# Designing a minibinder for a Prevotellaceae retroviral aspartyl protease

How does a small helical protein grip a surface where greasy side chains lie among charges and exposed backbone? Covering hydrocarbon is favorable, but any polar group buried along the way gives up its water and needs a new partner. That is the problem posed by our target, a retroviral aspartyl protease from Prevotellaceae.

Target sequence: MENNAIVFTQILESSRRVVTPIRLINTISRREVLTDALWDTGAEVSAISSDTANHLQLPVSVPHNTVQGVGGKAHGRALLAIAMPGNCGQATIVEAFESDQLPQDVEFVIGMDIIAQGDLSLSVSNGCMKLRFAFGPGFIHFDI

Starting binder, 94 residues: MKKIPIDLIRSLKKFFKLLELALEHKGKVDEKDLKEIRKIAKKVGKAEGITEEDFEILIRLWEKVPEDEENQFFENIGQAFKKLYKNFKKFEKQ

A model of the two together, with the target as the first chain:
């Protein structure tokens, strides 16, 4: 059976930030929230707001050693599922660090730990942005 | 033993964490099971490989996670893990 990459495509209004809707899902309890994620190639790791992680009741582990996180503080790491609306009924298992210093009006940052394991393209024409992301083979996907 | 593809290693690392969380949440964790998971995870983290027996242990432990009455979520995750095992078997035969 062929392995087909999960491909996400979104047409966005022209903006200085690449922000898309995202479902964030506690993989154990199935609590979820629909919010906004920033795609940030300048971020080494993906991050979730502490408020959202608490709302979702995500299991957060704090490693024995200090963990470098967003904002320079030692932060816990959460395991969760993400799903992007408007494209099939699948979710993907990811990790994100908790942070209380996310950019304005987003609750999740998709960083290079995710982006570099897939294929991201962004094109701008006629006042619109087209975002395409194809997940690489190292992700776990499942039907919701 | 062939080198494990990096993509399989990445998937397995997430699976290990998910399995521990699921067992702890459902109250089916015992220390023996956690030690088995961590032993396999350490082998994978050191690039020492993974065997069919290791996969069978992980699948058996996943089967300890209780099914909720309407929780196709865990069933669908379990199918994703079985696909990982199927892909591993294909890789070993090449």
């Amino acid at each position: 059976m062929e392995n087909n990459a999960i491909v996400f495509t979104q047409i966005l209004e022209s903006s200085r930030r690449v922000v898309t809707p995202i479902r964030l899902i506690n993989t154990i309890s199935r609590r979820e929230v629909l919010t906004d994620a920033l795609w940030d190639t300048g971020a080494e790791v993906s991050a979730i707001s502490s408020d959202t992680a608490n709302h979702l009741q995500l299991p957060v582990s704090v490693p024995h050693n200090t963990v470098q996180g967003v904002g320079g503080k030692a932060h816990g790491r959460a395991l969760l599922a993400i799903a992007m609306p408007g494209n099939c009924g699948q979710a993907t298992i990811v990790e994100a660090f908790e942070s209380d210093q996310l950019p304005q009006d987003v609750e999740f940052v998709i960083g290079m730990d995710i982006i570099a394991q897939g294929d991201l393209s962004l094109s701008v024409s006629n006042g619109c942005m087209k975002l395409r992301f194809a997940f690489g083979p190292g992700f776990i996907h499942f039907d919701i | 033993m062939k080198k494990i593809p990096i993509d399989l290693i990445r998937s397995l690392k997430k699976f290990f964490k998910l399995l521990e969380l699921a067992l702890e949440h459902k109250g089916k964790v015992d220390e023996k099971d956690l030690k088995e998971i961590r032993k396999i995870a350490k082998k994978v983290g050191k690039a020492e490989g993974i065997t069919e027996e290791d996969f069978e242990i992980l699948i058996r432990l996943w089967e300890k996670v209780p099914e909720d009455e309407e929780n196709q979520f865990f069933e669908n995750i379990g199918q994703a893990f079985k696909k990982l095992y199927k892909n591993f078997k294909k890789f070993e035969k090449q």

Every structure here is computed, and every binding outcome is inferred from those models without any measurement.

At the start, the binder's first helix lays Leu18, Leu21 and His25 across target Leu79, Pro59 and Ile28. Its Lys17 pairs with target Glu95, and its Ser11 hydrogen-bonds to the backbone of target Gly138. The fourth helix brings Phe73, Asn76 and Ile77 against target Phe142, while the preceding loop meets target Arg30. All substitutions are in the binder, and each variant is built on, and compared with, the best design so far.

## Glu70Met + Ile77Leu

Glu70Met + Ile77Leu is a poorer predicted binder than the starting design. The backbone of Glu70 hydrogen-bonds to target Arg30, whereas Met70 finds no lasting partner. Leu77 rests on target Phe142 as isoleucine does, and binder Leu18 gains target Ile93. The lost loop contact is a plausible cause, though neither substitution is tested alone.

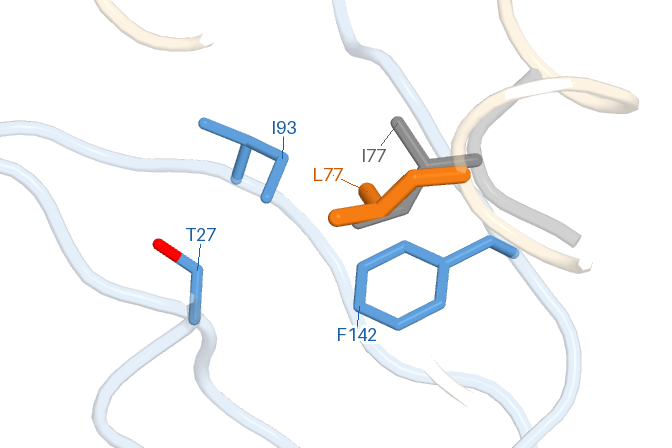
Ile77Leu near target Thr27, Ile93 and Phe142, with the old side chain gray, the new one orange and target residues blue. In every panel, a dashed line is a polar contact in that particular model; only those that persist from model to model count as bonds in the text.

## Phe15Thr + Ala22Val + Glu70Arg

Phe15Thr + Ala22Val + Glu70Arg brings a large predicted loss. Beforehand, Phe15 only grazes target Ile140, and Ala22 target Ile28; afterward, the binder cannot be reliably placed. An arginine near target Arg30 could be repelled, and removing a phenyl ring could loosen the binder's own packing, but both ideas are conjecture.

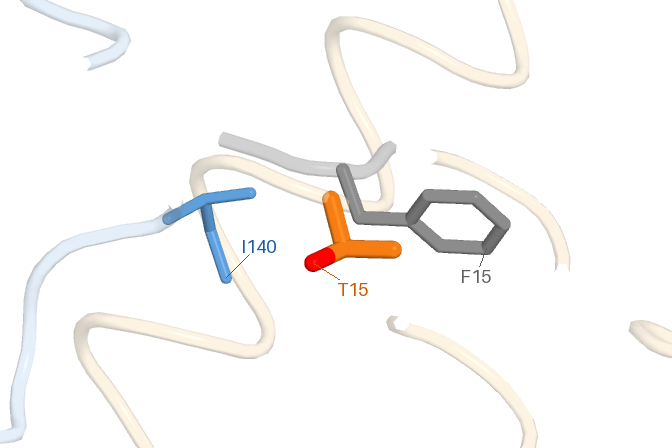
Phe15Thr beside target Ile140.

## Lys14Arg + Glu70Arg + Asn71His

Lys14Arg + Glu70Arg + Asn71His scores far below the starting design. There, Lys14 leans on target Ile93, and Glu70 and Asn71 both meet target Arg30. The variant gives no dependable model of the complex. Glu70Arg recurs, which fits charge repulsion without isolating it.

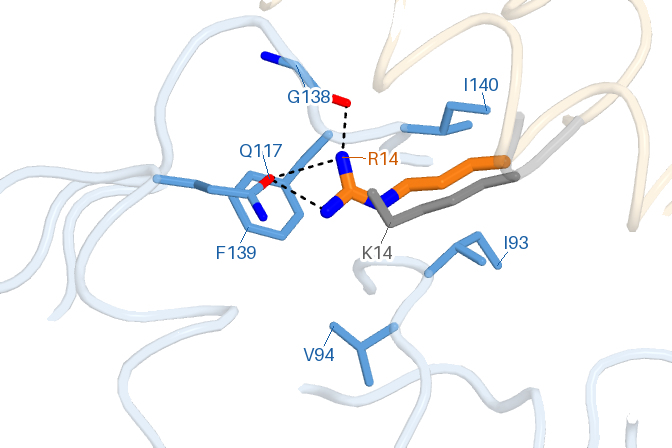
Lys14Arg with target Ile93, Gln117 and Ile140.

## Phe15Lys + Phe73Gln

With Phe15Lys + Phe73Gln, predicted binding is much weaker. Phe73 ordinarily nestles among target Ile25, Thr27, Arg30, Phe142 and Ile144, and Phe15 brushes target Ile140. Trading both rings for polar chains probably removes hydrophobic packing, although the new arrangement is too uncertain to inspect.

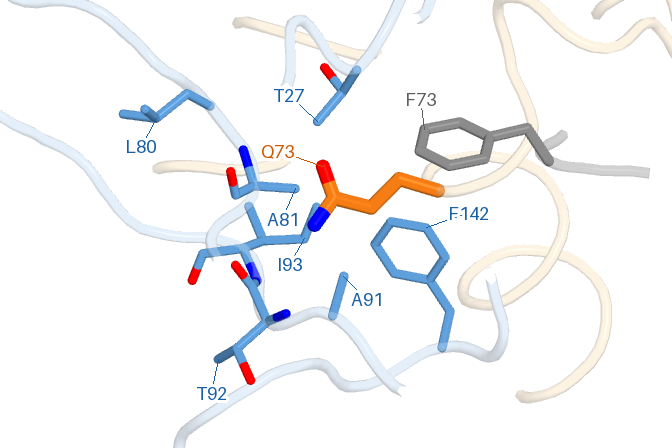
Phe73Gln, overlaid on the earlier design's pose, with target Thr27, Ile93 and Phe142.

## Arg10Ser + Phe73Asn + Asn76Thr

Arg10Ser + Phe73Asn + Asn76Thr underperforms badly in silico, with no trustworthy binding geometry. It removes the ring at 73, shortens the side chain that reaches target Gln117, and replaces the asparagine bonded to the backbone of target Asp143. Position 73 again seems to suit a ring better than an amide, but any of the three could contribute.

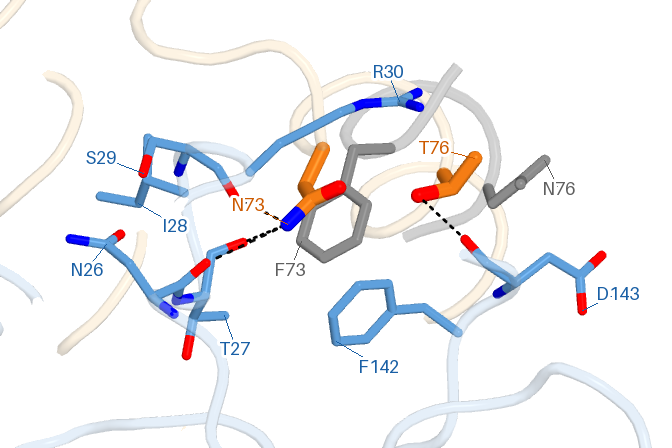
Phe73Asn + Asn76Thr with target Thr27, Arg30, Phe142 and Asp143.

## Lys14Glu + Phe74Arg

Lys14Glu + Phe74Arg is a far poorer predicted binder, and its position on the target is unresolved. The original residues touch target Ile93 and Ile28, respectively. Glutamate may be unwelcome near target Glu95, and arginine is probably a poor replacement for a ring covering isoleucine.

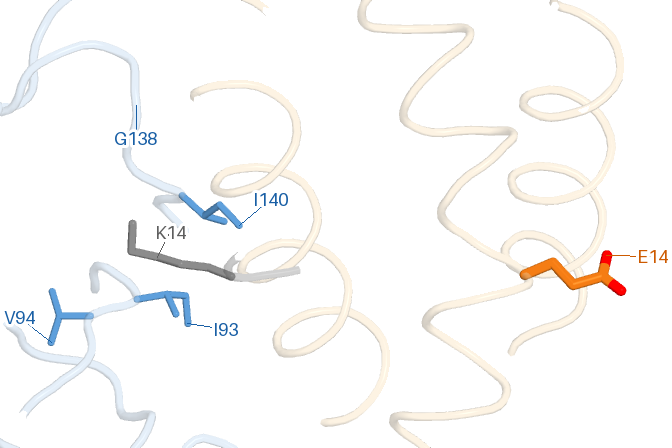
Lys14Glu, overlaid on the earlier design's pose, with target Ile93, Val94 and Ile140.

## Asp7Val + Ser11Leu + Phe74Lys

Asp7Val + Ser11Leu + Phe74Lys scores below the starting design, which remains the best design so far. Leu11 spreads over target Gly138, Phe139 and Ile140 but gives up serine's hydrogen bond. Val7 keeps only target Pro137, Lys74 lets go of target Ile28, and binder Arg10 and Lys14 lose target Gln117 and Ile93. The extra packing at 11 apparently cannot cover these losses.

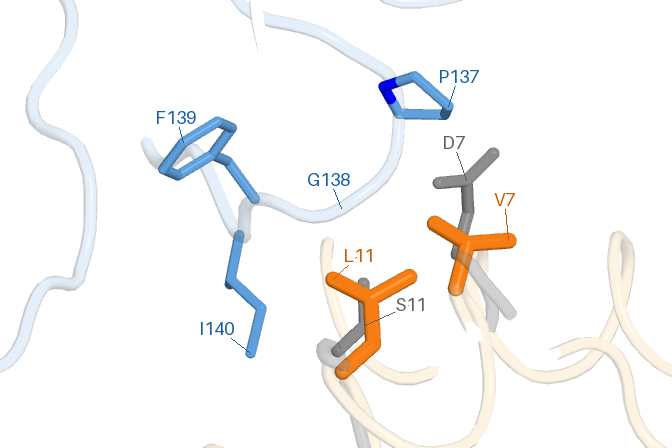
Ser11Leu + Asp7Val along target Pro137 through Ile140.

## Asp7Tyr + Glu69Asp + Phe73Tyr

Asp7Tyr + Glu69Asp + Phe73Tyr is a better predicted binder, and all three substitutions are carried forward. Tyr73 keeps most of phenylalanine's packing and adds a hydrogen bond to the backbone of target Thr27. Asp69 forms a salt bridge with target Arg30, where the longer glutamate has no stable contact. Tyr7 sits on target Pro137, and binder Leu18 now reaches target Thr27.

Tyrosine suits our opening problem, since its ring covers hydrocarbon while its hydroxyl can satisfy backbone. That is a reasonable explanation, but the gain belongs to the three together.

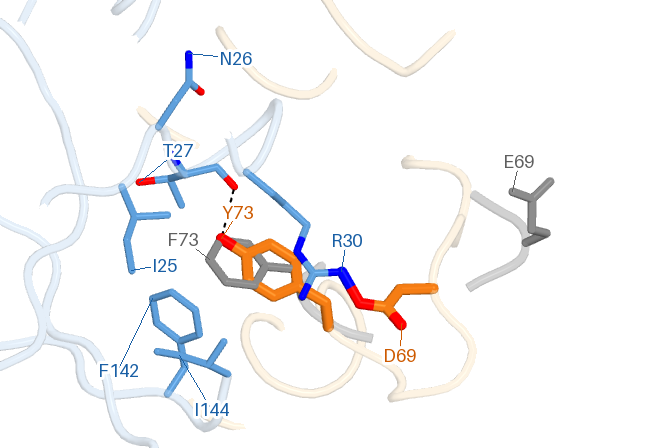
Phe73Tyr + Glu69Asp with target Thr27, Arg30, Phe142 and Ile144.

## Lys17Arg + Tyr73Phe + Phe81Tyr

Lys17Arg + Tyr73Phe + Phe81Tyr scores far below the best design so far. Arg17 keeps the salt bridge to target Glu95 and touches target Ser61 and Leu79, while Tyr81 newly reaches target Ile140. Phe73, however, loses the hydrogen bond and holds only target Phe142. Binder Leu18, Asp69 and Asn76 also lose interactions with target Thr27, Arg30 and Asp143, respectively. The hydroxyl may help seat this region, though phenylalanine packs broadly in the starting design, so the other substitutions may share responsibility.

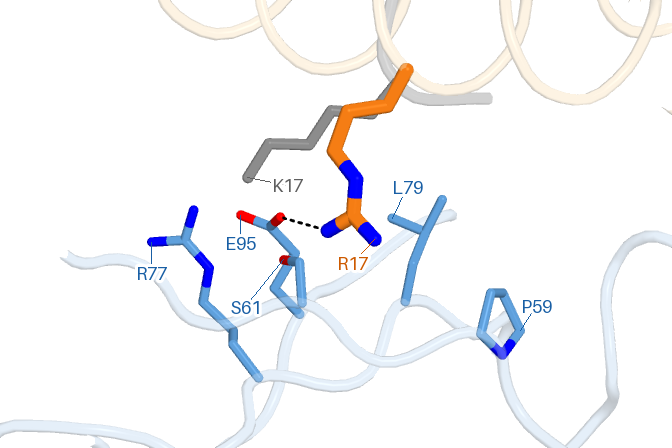
Lys17Arg with target Ser61, Arg77, Leu79 and Glu95.

## Tyr7Phe + Ile77Val + Lys83Ser

Tyr7Phe + Ile77Val + Lys83Ser produces a steep predicted loss and no convincing complex. Tyr7 lies on target Pro137 and Ile77 on target Phe142, while Lys83 has no regular partner at this stage. The smaller valine might leave a gap, but the contacts do not explain so large an effect.

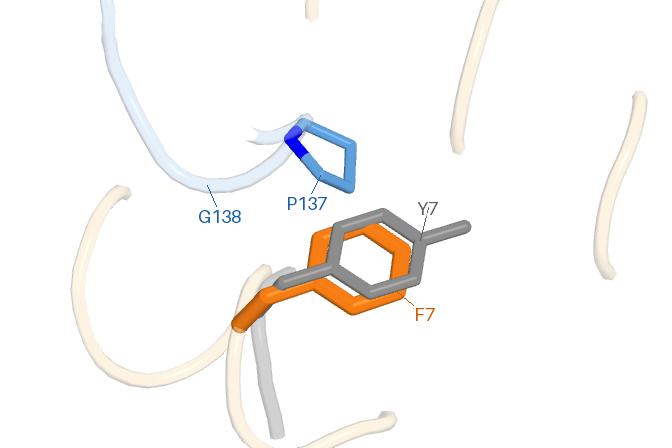
Tyr7Phe beside target Pro137 and Gly138.

## Lys14Arg + Lys83His + Lys90Gln

Lys14Arg + Lys83His + Lys90Gln leaves predicted binding about unchanged and is not kept. Arg14 stays on target Leu79 and exchanges target Ile93 for a salt bridge with target Glu95. His83 skims target Asn3, and position 90 stays clear of the interface. Meanwhile, binder Asp69 loses its bridge to target Arg30, so one ion pair may offset the other.

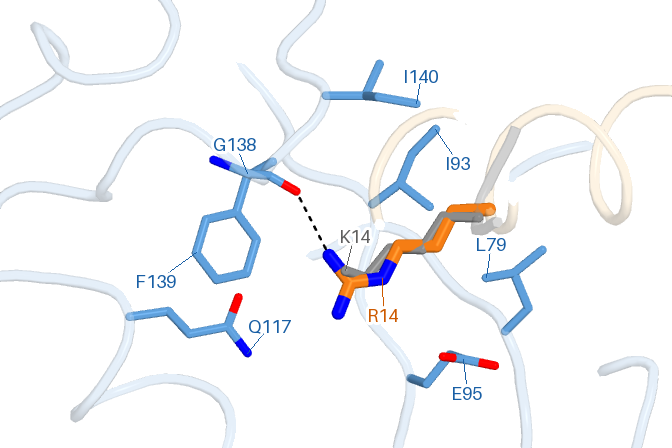
Lys14Arg with target Leu79, Ile93 and Glu95.

## Lys26Tyr + Ala41Phe

Lys26Tyr + Ala41Phe outperforms the best design so far in silico, and both substitutions are kept. The contacts offer little explanation. Tyr26 touches target Ile28 more lightly than lysine does, and position 41, in the second helix, has no persistent target contact before or after. Binder Ala22 settles onto target Ile28, while binder Arg10 and Lys14 leave target Gln117 and Ile93. Perhaps the new rings adjust how the binder's own helices pack.

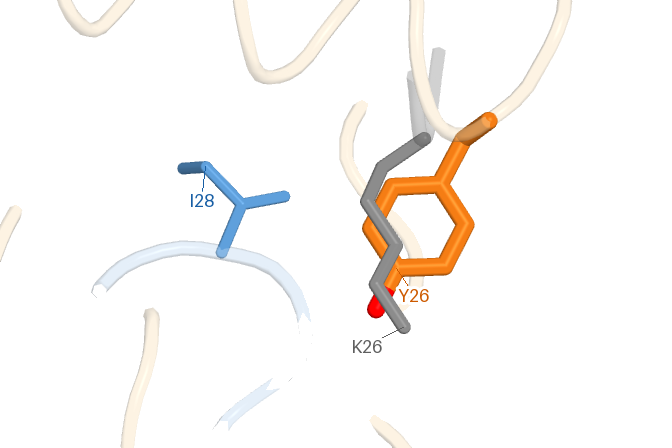
Lys26Tyr beside target Ile28.

## Ser11Gln + Glu20Phe + Asn76Lys

With Ser11Gln + Glu20Phe + Asn76Lys, predicted binding is far weaker, and no reliable placement emerges. Ser11 and Asn76 normally hydrogen-bond to the target backbone at Gly138 and Asp143, whereas Glu20 has no settled partner. Longer side chains may fit poorly at those two close approaches.

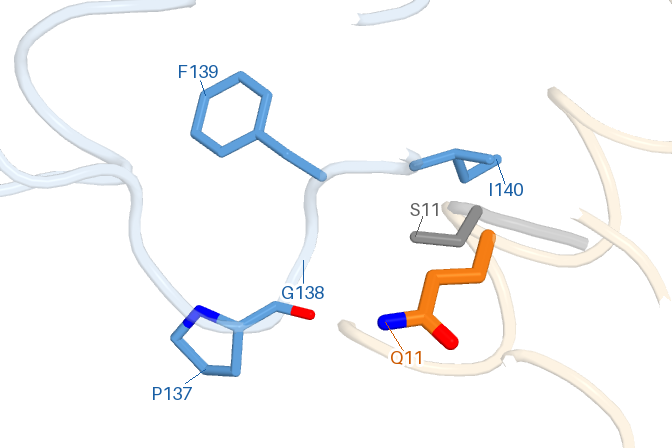
Ser11Gln, overlaid on the earlier design's pose, with target Pro137 through Ile140.

## Ser11Gln + Asn76Lys

Ser11Gln + Asn76Lys also scores far below the best design so far, again without a credible docking geometry. Glu20Phe is therefore not needed for the loss: replacing the two short residues that bond to target backbone is enough.

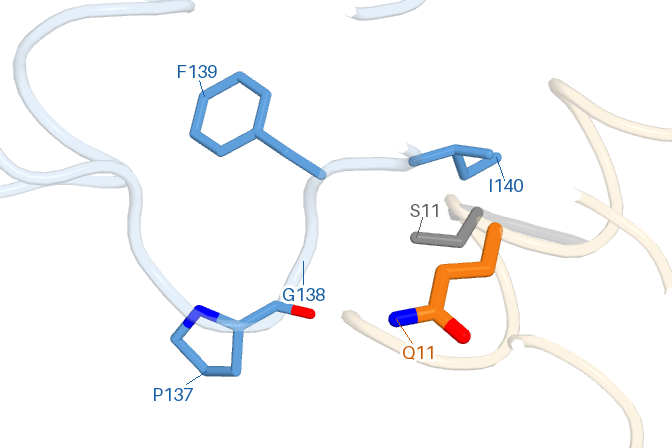
Ser11Gln near target Gly138 and Ile140, superimposed on the earlier design's pose.

## Glu20Phe + Asn76Lys

Glu20Phe + Asn76Lys is a much poorer predicted binder. Phe20 stays off the target, and Lys76 still bonds to the backbone of target Asp143 while leaning on target Phe142. Yet the binder shifts: its Leu18 leaves target Thr27 and Ile28, its Lys14 moves from target Leu79 to Ile93, and its Arg10 regains target Gln117. Lysine may preserve the bond at the cost of displacing the binder. Common to these three losses, Asn76Lys is the leading suspect, although it is never tested alone.

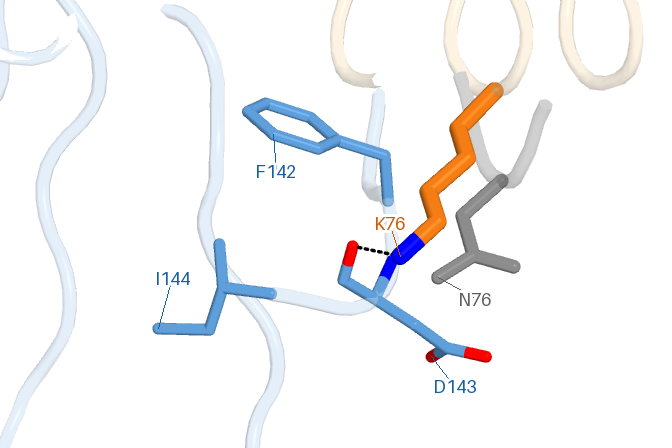
Asn76Lys with target Phe142, Asp143 and Ile144.

## Arg38Lys + Lys39Arg

Arg38Lys + Lys39Arg scores about level with the best design so far and is not adopted. Both positions lie in the second helix, neither engages the target before or after, and both stay positive, which fits the neutral result.

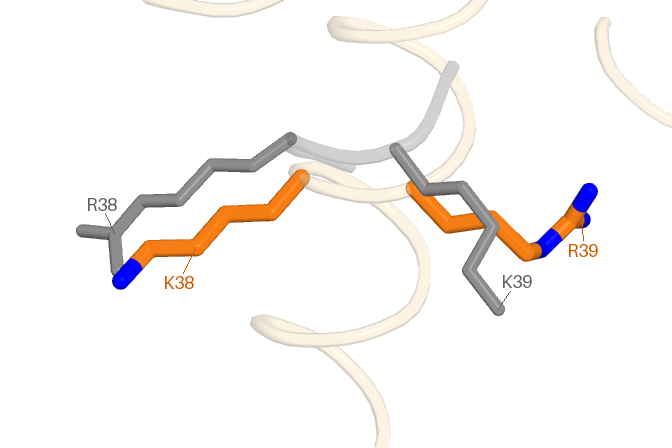
Arg38Lys + Lys39Arg, with no target residue near enough to draw.

## Ser11Arg + Ile77Gln

Ser11Arg + Ile77Gln gives a large predicted loss, leaving the bound arrangement uncertain. Arginine may be too bulky for serine's place against target Gly138 and Ile140, and glutamine puts a polar amide where isoleucine covers target Phe142. Either could be responsible.

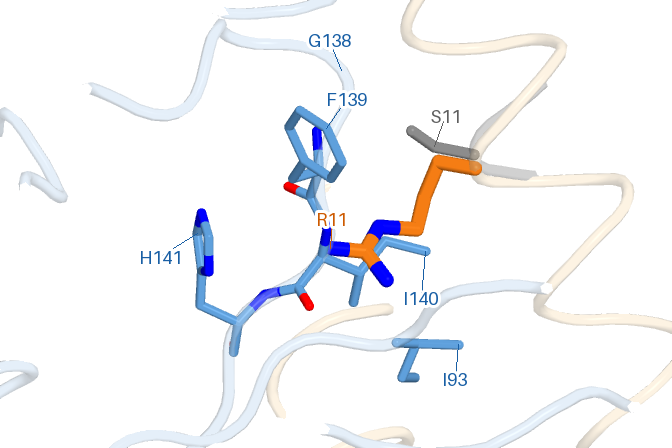
Ser11Arg, overlaid on the earlier design's pose, with target Ile93, Gly138 and Ile140.

## Ser11Gln + Lys14Leu + Pro66Leu

Ser11Gln + Lys14Leu + Pro66Leu underperforms by a wide margin in silico. Gln11 bonds to the backbone of target Pro137 and Phe139 instead of Gly138, and Leu14 trades target Leu79 for Ile93 and Ile140. Elsewhere, binder Ala22, Tyr73 and Asn76 lose their packing against target Ile28, Ile144 and Asp143, respectively. Position 66 remains outside the interface, though losing proline could loosen its loop. New local contacts seem to come at the expense of the wider fit.

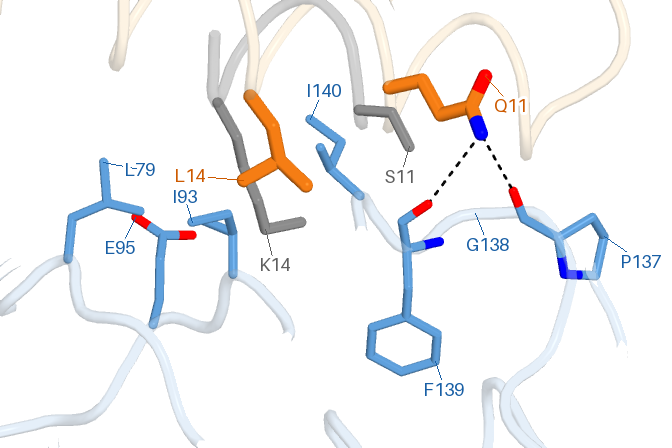
Ser11Gln + Lys14Leu with target Leu79, Ile93 and Pro137 through Ile140.

## Asp7Tyr + Lys26Tyr + Ala41Phe + Glu69Asp + Phe73Tyr

These five substitutions make the overall best design, a far better predicted binder than the start, with a confidently modelled interface.

Final sequence: MKKIPIYLIRSLKKFFKLLELALEHYGKVDEKDLKEIRKIFKKVGKAEGITEEDFEILIRLWEKVPEDDENQYFENIGQAFKKLYKNFKKFEKQ

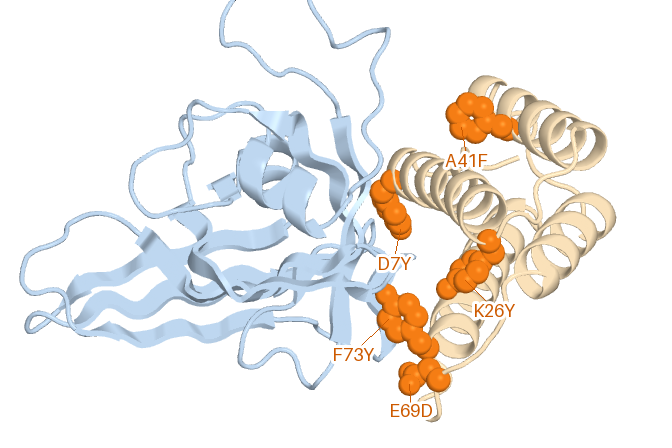
The whole final complex, with the target pale blue, the binder pale orange and side chains that differ from the start as orange spheres.

## What this target wants

The predictions favor hydrophobic packing combined with hydrogen bonds to target backbone. Binder Leu18, Leu21, Ala22, His25 and Phe74 cover the surface around target Ile28, Pro59 and Leu79. Binder Ile77 covers target Phe142, and Tyr7 rests on target Pro137. At binder position 73, the favored designs carry tyrosine, which both packs and bonds to target Thr27. At 11 and 76, they keep short polar serine and asparagine for the backbone of target Gly138 and Asp143.

Complementary charges complete the model: binder Lys17, Asp69 and Lys83 pair with target Glu95, Arg30 and Glu2. Binder Tyr26 and Phe41 are favored as a pair, for reasons the contacts leave open.

The predictions disfavor variants with bulkier residues at 11, lysine at 76, arginine at 70, or non-aromatic polar side chains at 15, 73, 74 and 77. Because substitutions come in groups, each of these warnings is an inference. Several losing variants gain contacts locally, so judge any new contact by what happens to the rest of the interface.